Redesigning a nanobody against a peptidase S24/S26A/S26B/S26C domain-containing protein

The target was a peptidase S24/S26A/S26B/S26C domain-containing protein: MSWADRAKEVLRGGKSTTVRPRGHSMKPKVNDGDLVTLQPAQADDLVVGDIVLVRVSGSDYLHLVKAIDGSRFQIGNNRGRINGWVGRNAIYGRAIKVEPT

The starting nanobody, numbered sequentially rather than by an antibody scheme, was: QVQLVESGGALVQPGGSLRLSCAASGFTFSILSMRWYRQAPGKEREWVAGIDIETGSTSYEDSVKGRFTISRDDARNTVYLQMNSLKPEDTAVYYCAAIVALDSNGLRRERYWGQGTQVTVSS

Predicted structure:
Amino acid sequence: MSWADRAKEVLRGGKSTTVRPRGHSMKPKVNDGDLVTLQPAQADDLVVGDIVLVRVSGSDYLHLVKAIDGSRFQIGNNRGRINGWVGRNAIYGRAIKVEPT
Amino acid sequence: QVQLVESGGALVQPGGSLRLSCAASGFTFSILSMRWYRQAPGKEREWVAGIDIETGSTSYEDSVKGRFTISRDDARNTVYLQMNSLKPEDTAVYYCAAIVALDSNGLRRERYWGQGTQVTVSS
């Protein structure tokens, strides 16, 4: 059971949704408890710096695209930690709005 | 009027080279990335190469790595795709695309497409 399971279902259905991520690893781009609006993202629309809802090694994150290499995407937080590389199907959505709590 | 205009498509023999150009004009917002896509008859459009405008980082689809090079002329707002060692499988219409930020934090964006240029690799 993932904190993002409902959002992933909605995004895979082609619809926008919101999440309220917790933690400090995305400060100041996303602060603890911010309301983040996500759209479904096709992997070929992503750019470096995008905030994405993504699965890396069995866990879900709201983190950054750090690098792009072919069909692979490096994911990391805003504090220098790298989660790893993922393929197209691991990226569920892209943030289009961040609203403070 | 926002425009992307591709040029340089041609008929070439296997093993040959081509350089495609994509000139961008009319953009009032920041371009985040410029990209090349291709679409072969009966296939979906696929990403080929991209360049991140801020950092200059480039990336390539696996089947073109080592053969294709994307580059940018900063002064002309133009990107190029140098295609070497061309194969019949590279035959497609090649499209330029721009990913454009619509706000200062880059969360809102829009993609613009060129009209395409035909590349045919045939003996």
């Amino acid at each position: 059971m993932s904190w993002a399971d409902r959002a992933k279902e909605v995004l895979r259905g082609g619809k926008s949704t919101t999440v309220r991520p917790r933690g400090h690893s995305m400060k100041p781009k996303v602060n603890d408890g911010d309301l983040v609006t996500l759209q479904p993202a096709q992997a070929d629309d992503l750019v470096v710096g995008d905030i994405v809802l993504v699965r890396v090694s069995g866990s879900d994150y709201l983190h950054l695209v750090k690098a792009i290499d072919g069909s692979r995407f490096q994911i990391g937080n805003n504090r220098g930690r790298i989660n790893g590389w993922v393929g197209r199907n691991a990226i569920y959505g892209r943030a289009i709005k961040v609203e403070p709590t | 009027q926002v425009q992307l205009v591709e040029s340089g498509g041609a008929l070439v023999q296997p093993g040959g080279s081509l350089r495609l150009s994509c000139a961008a004009s009319g953009f009032t917002f920041s371009i985040l990335s410029m990209r090349w896509y291709r679409q072969a008859p009966g296939k979906e459009r696929e990403w080929v190469a991209g360049i991140d405008i801020e950092t200059g980082s480039t990336s390539y689809e696996d089947s073109v790595k080592g053969r294709f090079t994307i580059s940018r002329d900063d002064a002309r707002n133009t990107v190029y795709l140098q295609m070497n060692s061309l194969k019949p499988e590279d035959t497609a219409v090649y499209y330029c695309a721009a990913i454009v930020a619509l706000d200062s934090n880059g969360l809102r964006r829009e993609r613009y497409w060129g009209q395409g240029t035909q590349v045919t690799v045939s003996s």

All structures and outcomes here were predicted by computer, and none was measured.

Round 1 made the nanobody substitutions Leu32Asp and Arg35Leu in CDR1 and Ile99Val in CDR3. Leu32 had grazed the target's Val47, Ile99 had packed against it, and Arg35 had hydrogen-bonded to the target backbone at Asp44 and Leu46. Judged against the starting design, the variant's predicted hold was far looser. It had no reliable placement on the target, possibly in part because leucine cannot replace arginine's side-chain hydrogen bonds. The starting design remained the parent, the best design so far.

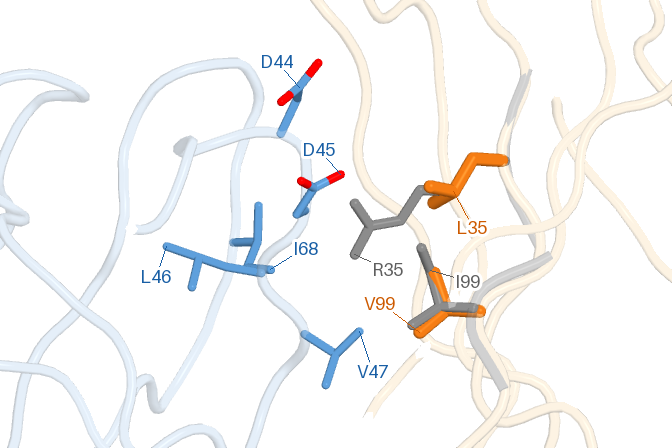
Arg35Leu and Ile99Val overlaid on the parent's pose near target Asp44, Leu46 and Val47, with old side chains gray, new ones orange and target residues blue. These views use one predicted model apiece and draw its polar contacts as dashes; only those that persist from model to model count as bonds in the text.

Round 2 combined Asp52Glu in CDR2 with Arg108Gln and Arg109Tyr in CDR3. Asp52 and Arg108 had only brushed target Val48 and Ile96, respectively. Arg109 had formed a salt bridge with target Asp50 while lying against the similarly charged target Arg94. Predicted binding improved greatly, and the variant became the parent.

Tyr109 packed against target Asp45, Val47, Asp50 and Arg94, hydrogen-bonding to the last two and to the Asp45 backbone. The longer Glu52 reached the backbone of target Val48 with a hydrogen bond and packed against that residue, while Gln108 still only brushed Ile96. Elsewhere, binder Leu107 lost its packing with target Ala95, and binder Arg111 its salt bridge to target Asp44. Relief of charge repulsion and better reach plausibly outweighed those losses, though this round could not apportion the credit.

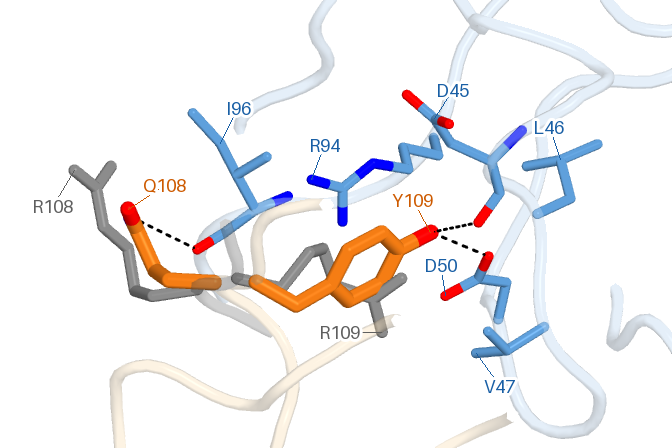
Arg109Tyr and Arg108Gln with target Asp45, Val47, Asp50, Arg94 and Ile96.

Round 3 tried Leu32Ile, Ser59Tyr in CDR2, and Tyr109Lys. In the parent, Leu32 packed against target Val47, Ser59 skimmed target Ile68, Asp69 and Gly70, and Tyr109 held its new network. Predicted affinity fell sharply, and the parent was kept. Tyr59 gained packing against Ile68, but Ile32 scarcely reached Val47, and Lys109 paired with target Asp50 while sitting close to target Arg94. Restoring a positive charge there probably hurt, even though binder Leu107 regained its contact with target Ala95.

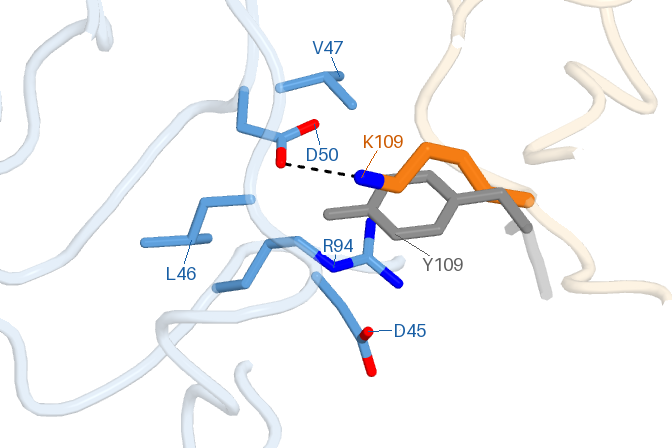
Tyr109Lys with target Asp45, Val47, Asp50 and Arg94.

Round 4 paired Glu52Ile with Tyr109Leu, replacing the residues that hydrogen-bonded to the target's Val48 backbone and to its Asp50 and Arg94. The modelled hold was much looser than the parent's, and the pair was dropped. No dependable complex emerged. Both new side chains were purely hydrophobic, which suggested that greasy bulk could not stand in for polar contacts at one or both sites.

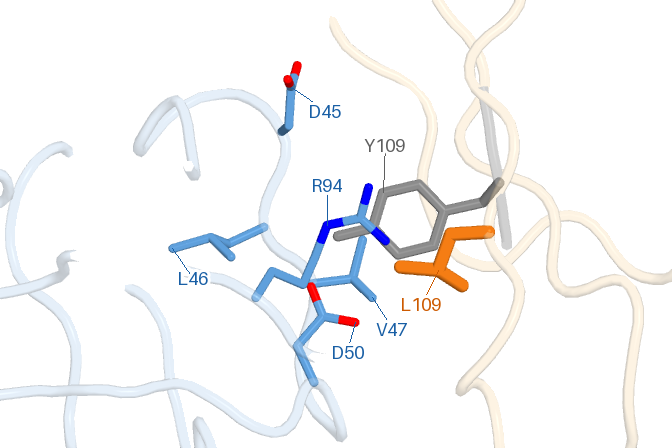
Tyr109Leu beside target Val47, Asp50 and Arg94.

Round 5 introduced Arg35Ser, Ile99Leu and, also in CDR3, Leu107Pro. Arg35 had bonded to the target backbone and Ile99 had rested on target Val47. Leu107 had lain against target Ile96 and Lys97, with a backbone hydrogen bond to target Arg94. Binding was predicted to be greatly reduced, so the parent stayed. The variant could not be placed with confidence. Serine has little of arginine's reach, and proline restricts a loop and lacks a backbone NH, so either might have contributed.

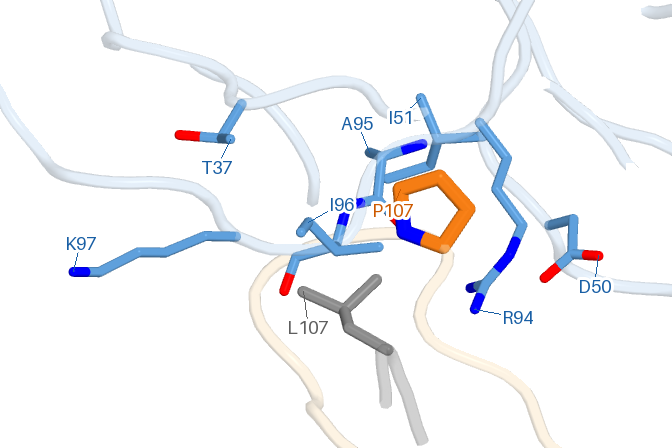
Leu107Pro overlaid on the parent's pose near target Arg94, Ala95, Ile96 and Lys97.

Round 6 made a single CDR3 substitution, Arg111Lys. The arginine had packed against target Asp44 and Asp45, with a hydrogen bond to the backbone of the first and a salt bridge to the second. Computed affinity improved, and Lys111 was carried forward. The lysine kept only the Asp45 salt bridge, so the contacts did not explain the gain. A slimmer cation may simply have fitted this acidic helical patch more easily.

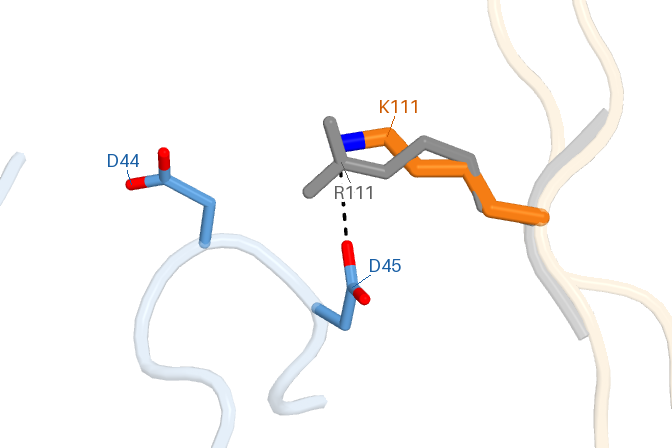
Arg111Lys with target Asp44 and Asp45.

Round 7 brought together Thr55Arg in CDR2 and Tyr109Ala. Thr55 had lightly touched target Val48, while Tyr109 had lain against target Val47, Asp50 and Arg94. Next to the parent, this variant was predicted to hold far more loosely, and it was set aside. Its position on the target was uncertain. Alanine's lack of both ring and hydroxyl was a likely cause, although the bulky Arg55 could also have interfered.

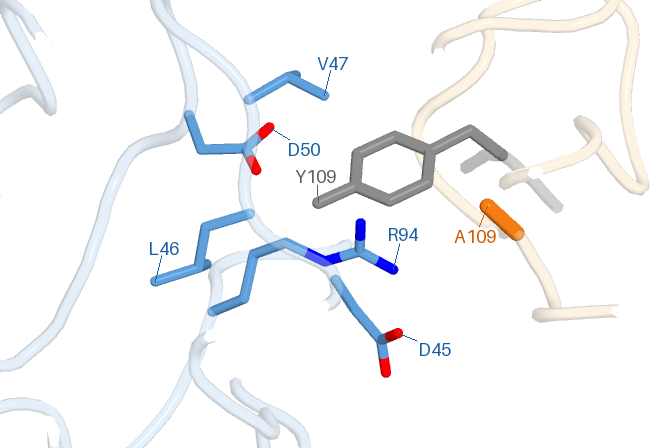
Tyr109Ala with target Asp45, Val47, Asp50 and Arg94.

Round 8 tested Ser59Ala with Glu110Lys in CDR3. Ser59 had skimmed target Ile68, Asp69 and Gly70, and Glu110 had made no lasting contact. Predicted binding improved, and both substitutions entered the parent. Ala59 only grazed Ile68 and Asp69, and Lys110 had no consistent partner either, so direct contacts offered no explanation. A more positive binder might have suited this aspartate-rich site, but neither substitution was tested alone.

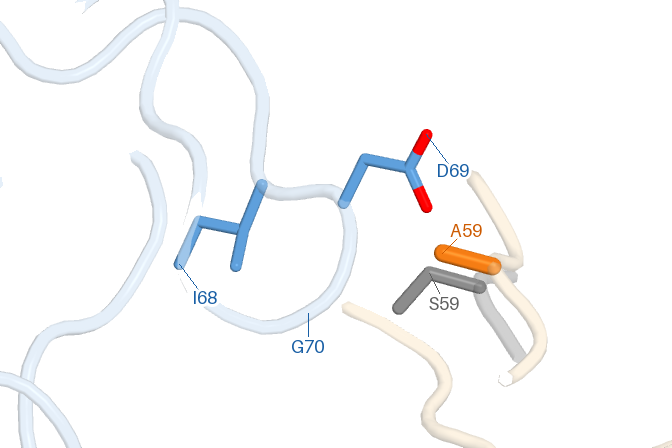
Ser59Ala beside target Ile68, Asp69 and Gly70.

Round 9 combined Ala59Ser with Tyr109Gln. Ala59 had sat at the edge of target Ile68 and Asp69, and Tyr109 had linked target Asp45, Asp50 and Arg94. Expected affinity dropped steeply, leaving the parent in place. The nanobody moved to a different pose, in which neither new residue kept a steady contact. Since serine at 59 had been compatible with the earlier pose, glutamine was the likelier cause, perhaps because it offered hydrogen bonding without a ring to pack.

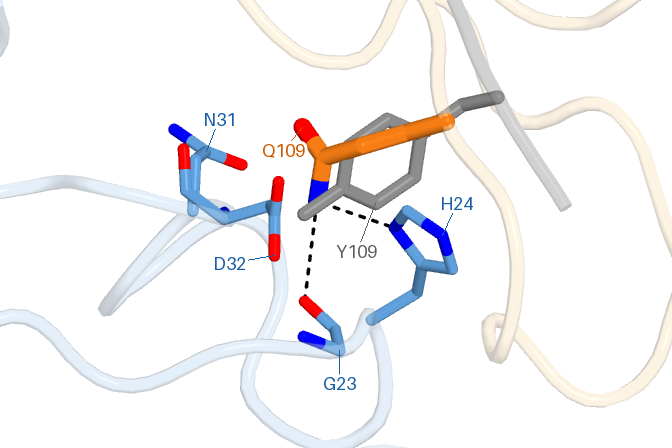
Tyr109Gln with the parent overlaid on the variant's pose, near target Gly23, His24, Asn31 and Asp32.

Round 10 made Tyr109Arg alone, exchanging the ring that lay against target Val47, Asp50 and Arg94 for the starting residue. The predicted grip was far looser than the parent's, and tyrosine stayed. Arg109 kept the hydrogen bond to the target's Asp45 backbone and made a salt bridge with Asp50, but it lost the Val47 packing and put a positive charge beside Arg94. This isolated the importance of position 109, and suggested that a salt bridge can be a poor trade when its acidic partner already has a cation next door.

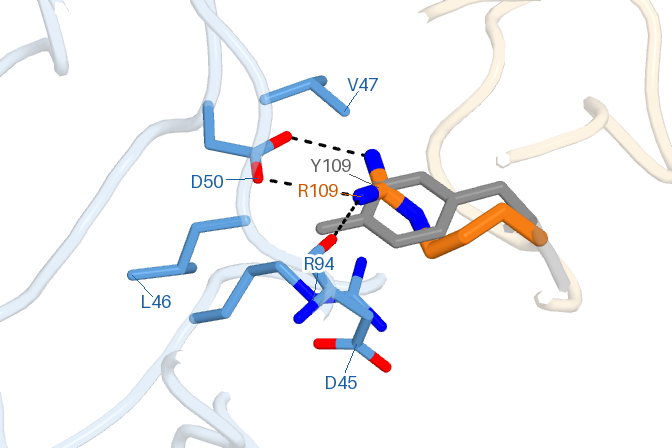
Tyr109Arg with target Asp45, Val47, Asp50 and Arg94.

Round 11 tried the opposite charge with Tyr109Glu, again replacing the residue that bridged target Asp50 and Arg94. Modelled binding was much reduced, and the parent was retained. There was no trustworthy pose to inspect. Glutamate could in principle pair with Arg94, but it would face repulsion from Asp50 and lack the ring's packing surface.

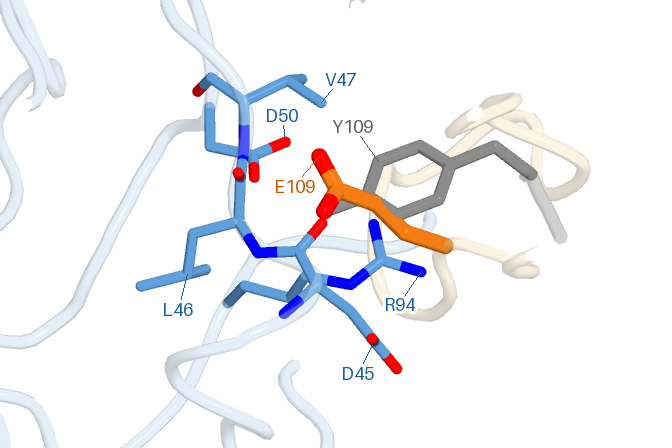
Tyr109Glu overlaid on the parent's pose near target Val47, Asp50 and Arg94.

Round 12 grouped Glu52Phe, Ile99Val and Tyr109Arg. Glu52 had bonded to the backbone of target Val48, Ile99 had packed against target Asp45 and Val47, and Tyr109 had spanned target Asp50 and Arg94. Predicted affinity was far lower, and none was kept. Phe52 found packing against target Val47 and Ile68 but gave up the backbone bond, Val99 lost steady contact, and Arg109 again sat beside Arg94. New contacts from binder Arg35 to target Asp45 and from binder Trp47 to target Asp44 apparently could not compensate.

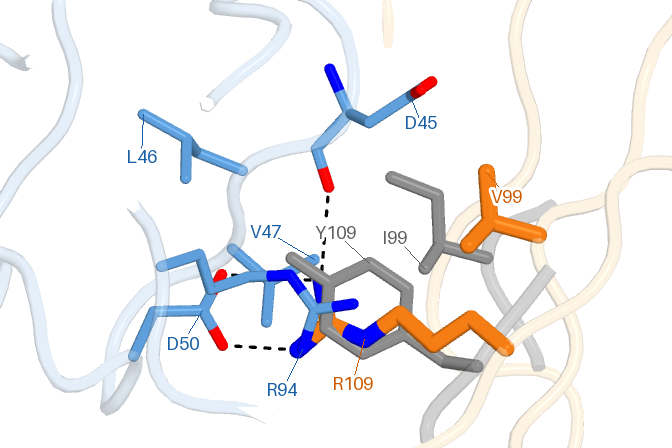
Tyr109Arg and Ile99Val with target Asp45, Val47, Asp50 and Arg94.

Round 13 made Arg35Thr, Glu52Asp and Thr55Ser. Arg35 had reached the target backbone at Asp44 and Leu46, and Glu52 at Val48, which Thr55 also brushed. Compared with the parent, the computed hold was much weaker, and the variant was discarded. No convincing complex was found. All three side chains became shorter, so those at 35 and 52 may no longer have reached their backbone partners.

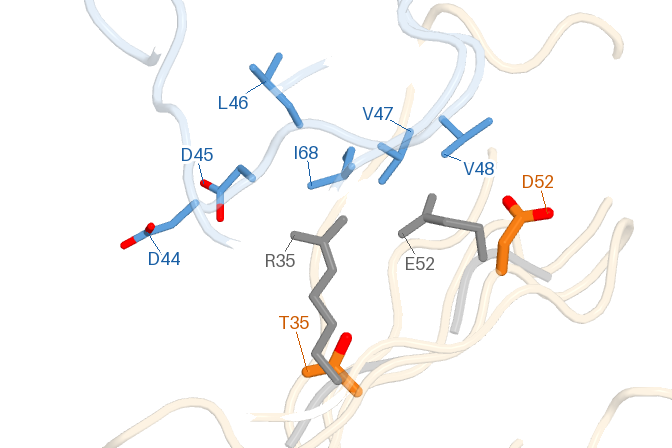
Glu52Asp and Arg35Thr with target Asp44, Leu46 and Val48.

Round 14 paired Leu32Val with Tyr109Glu. Both old residues had packed against target Val47, with the tyrosine also engaging target Asp50 and Arg94. Predicted binding fell a long way, and the parent stood. The variant had no well-defined pose. Glu109 alone had behaved the same way, so little could be learned about Val32.

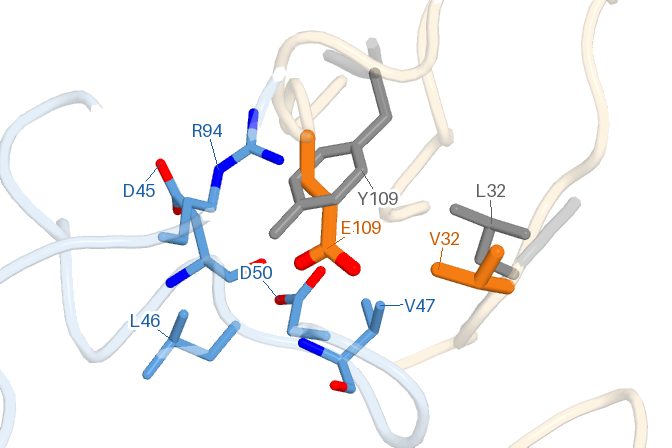
Tyr109Glu and Leu32Val overlaid on the parent's pose near target Val47, Asp50 and Arg94.

Round 15 combined Ile99Leu with Lys111Val. Ile99 had rested against target Asp45 and Val47, while Lys111 had a salt bridge to Asp45 and, in this parent, a hydrogen bond to the backbone of target Asp44. Affinity was predicted to be greatly reduced, and both substitutions were dropped. The complex was too uncertain to read. Valine could make neither of lysine's polar contacts, a plausible cause, though leucine's different branching may also have mattered.

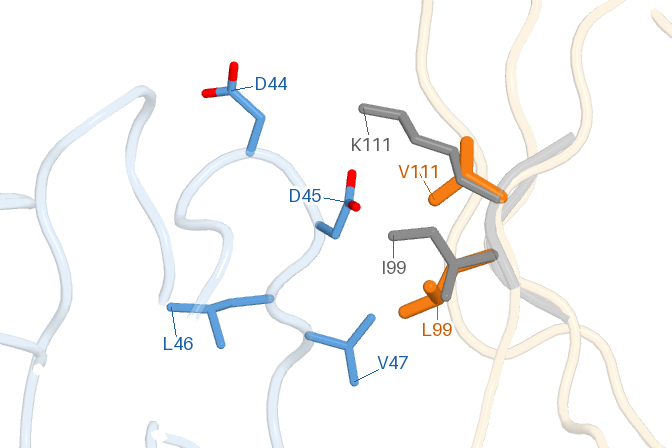
Lys111Val and Ile99Leu overlaid on the parent's pose near target Asp44, Asp45 and Val47.

Round 16 restored two starting residues through Gln108Arg and Lys111Arg. Gln108 by now hydrogen-bonded to the backbone of target Ile96, and Lys111 engaged target Asp44 and Asp45. The predicted hold was far looser than that of the parent, which was kept. The nanobody shifted, leaving neither arginine with a stable contact. The direction agreed with round 6, but both arginines had been present in the starting interface, so the contacts did not fully explain the shift.

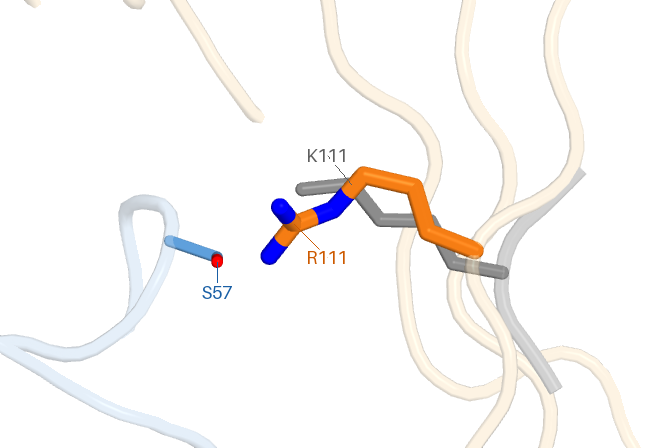
Lys111Arg with the parent overlaid on the variant's pose, near target Ser57.

The best design overall came from round 8 and carried Asp52Glu, Ser59Ala, Arg108Gln, Arg109Tyr, Glu110Lys and Arg111Lys. It had a confidently modelled interface and was predicted to bind far better than the start.

Its sequence was: QVQLVESGGALVQPGGSLRLSCAASGFTFSILSMRWYRQAPGKEREWVAGIEIETGSTAYEDSVKGRFTISRDDARNTVYLQMNSLKPEDTAVYYCAAIVALDSNGLQYKKYWGQGTQVTVSS

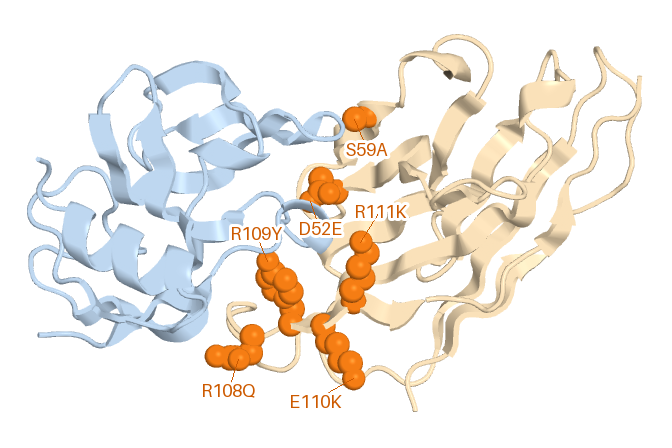
The whole final complex, with the target pale blue, the binder pale orange and side chains that differ from the start as orange spheres.

The predictions most clearly favored tyrosine at binder position 109, where a neutral ring could pack against target Val47 while the residue hydrogen-bonded to both Asp50 and Arg94. Every variant that replaced it with a charged, aliphatic or amide side chain fared far worse, although only arginine and glutamate were tested alone. At binder position 111, lysine was preferred to arginine as the partner for target Asp45.

The remaining preferences rested on contacts and combined substitutions. They pointed to long polar side chains that reach the target's backbone: binder Arg35 for Asp44 and Leu46, Glu52 for Val48, and Gln108 for Ile96. Hydrophobic support came from binder Leu32 and Ile99 around target Val47, Leu107 against target Ile96 and Lys97, and framework Trp47 against target Gly70. The predictions favored keeping that packing intact, and avoiding shorter or nonpolar residues at 35 and 52, the loss of the positive charge at 111, and a charge of either sign at 109.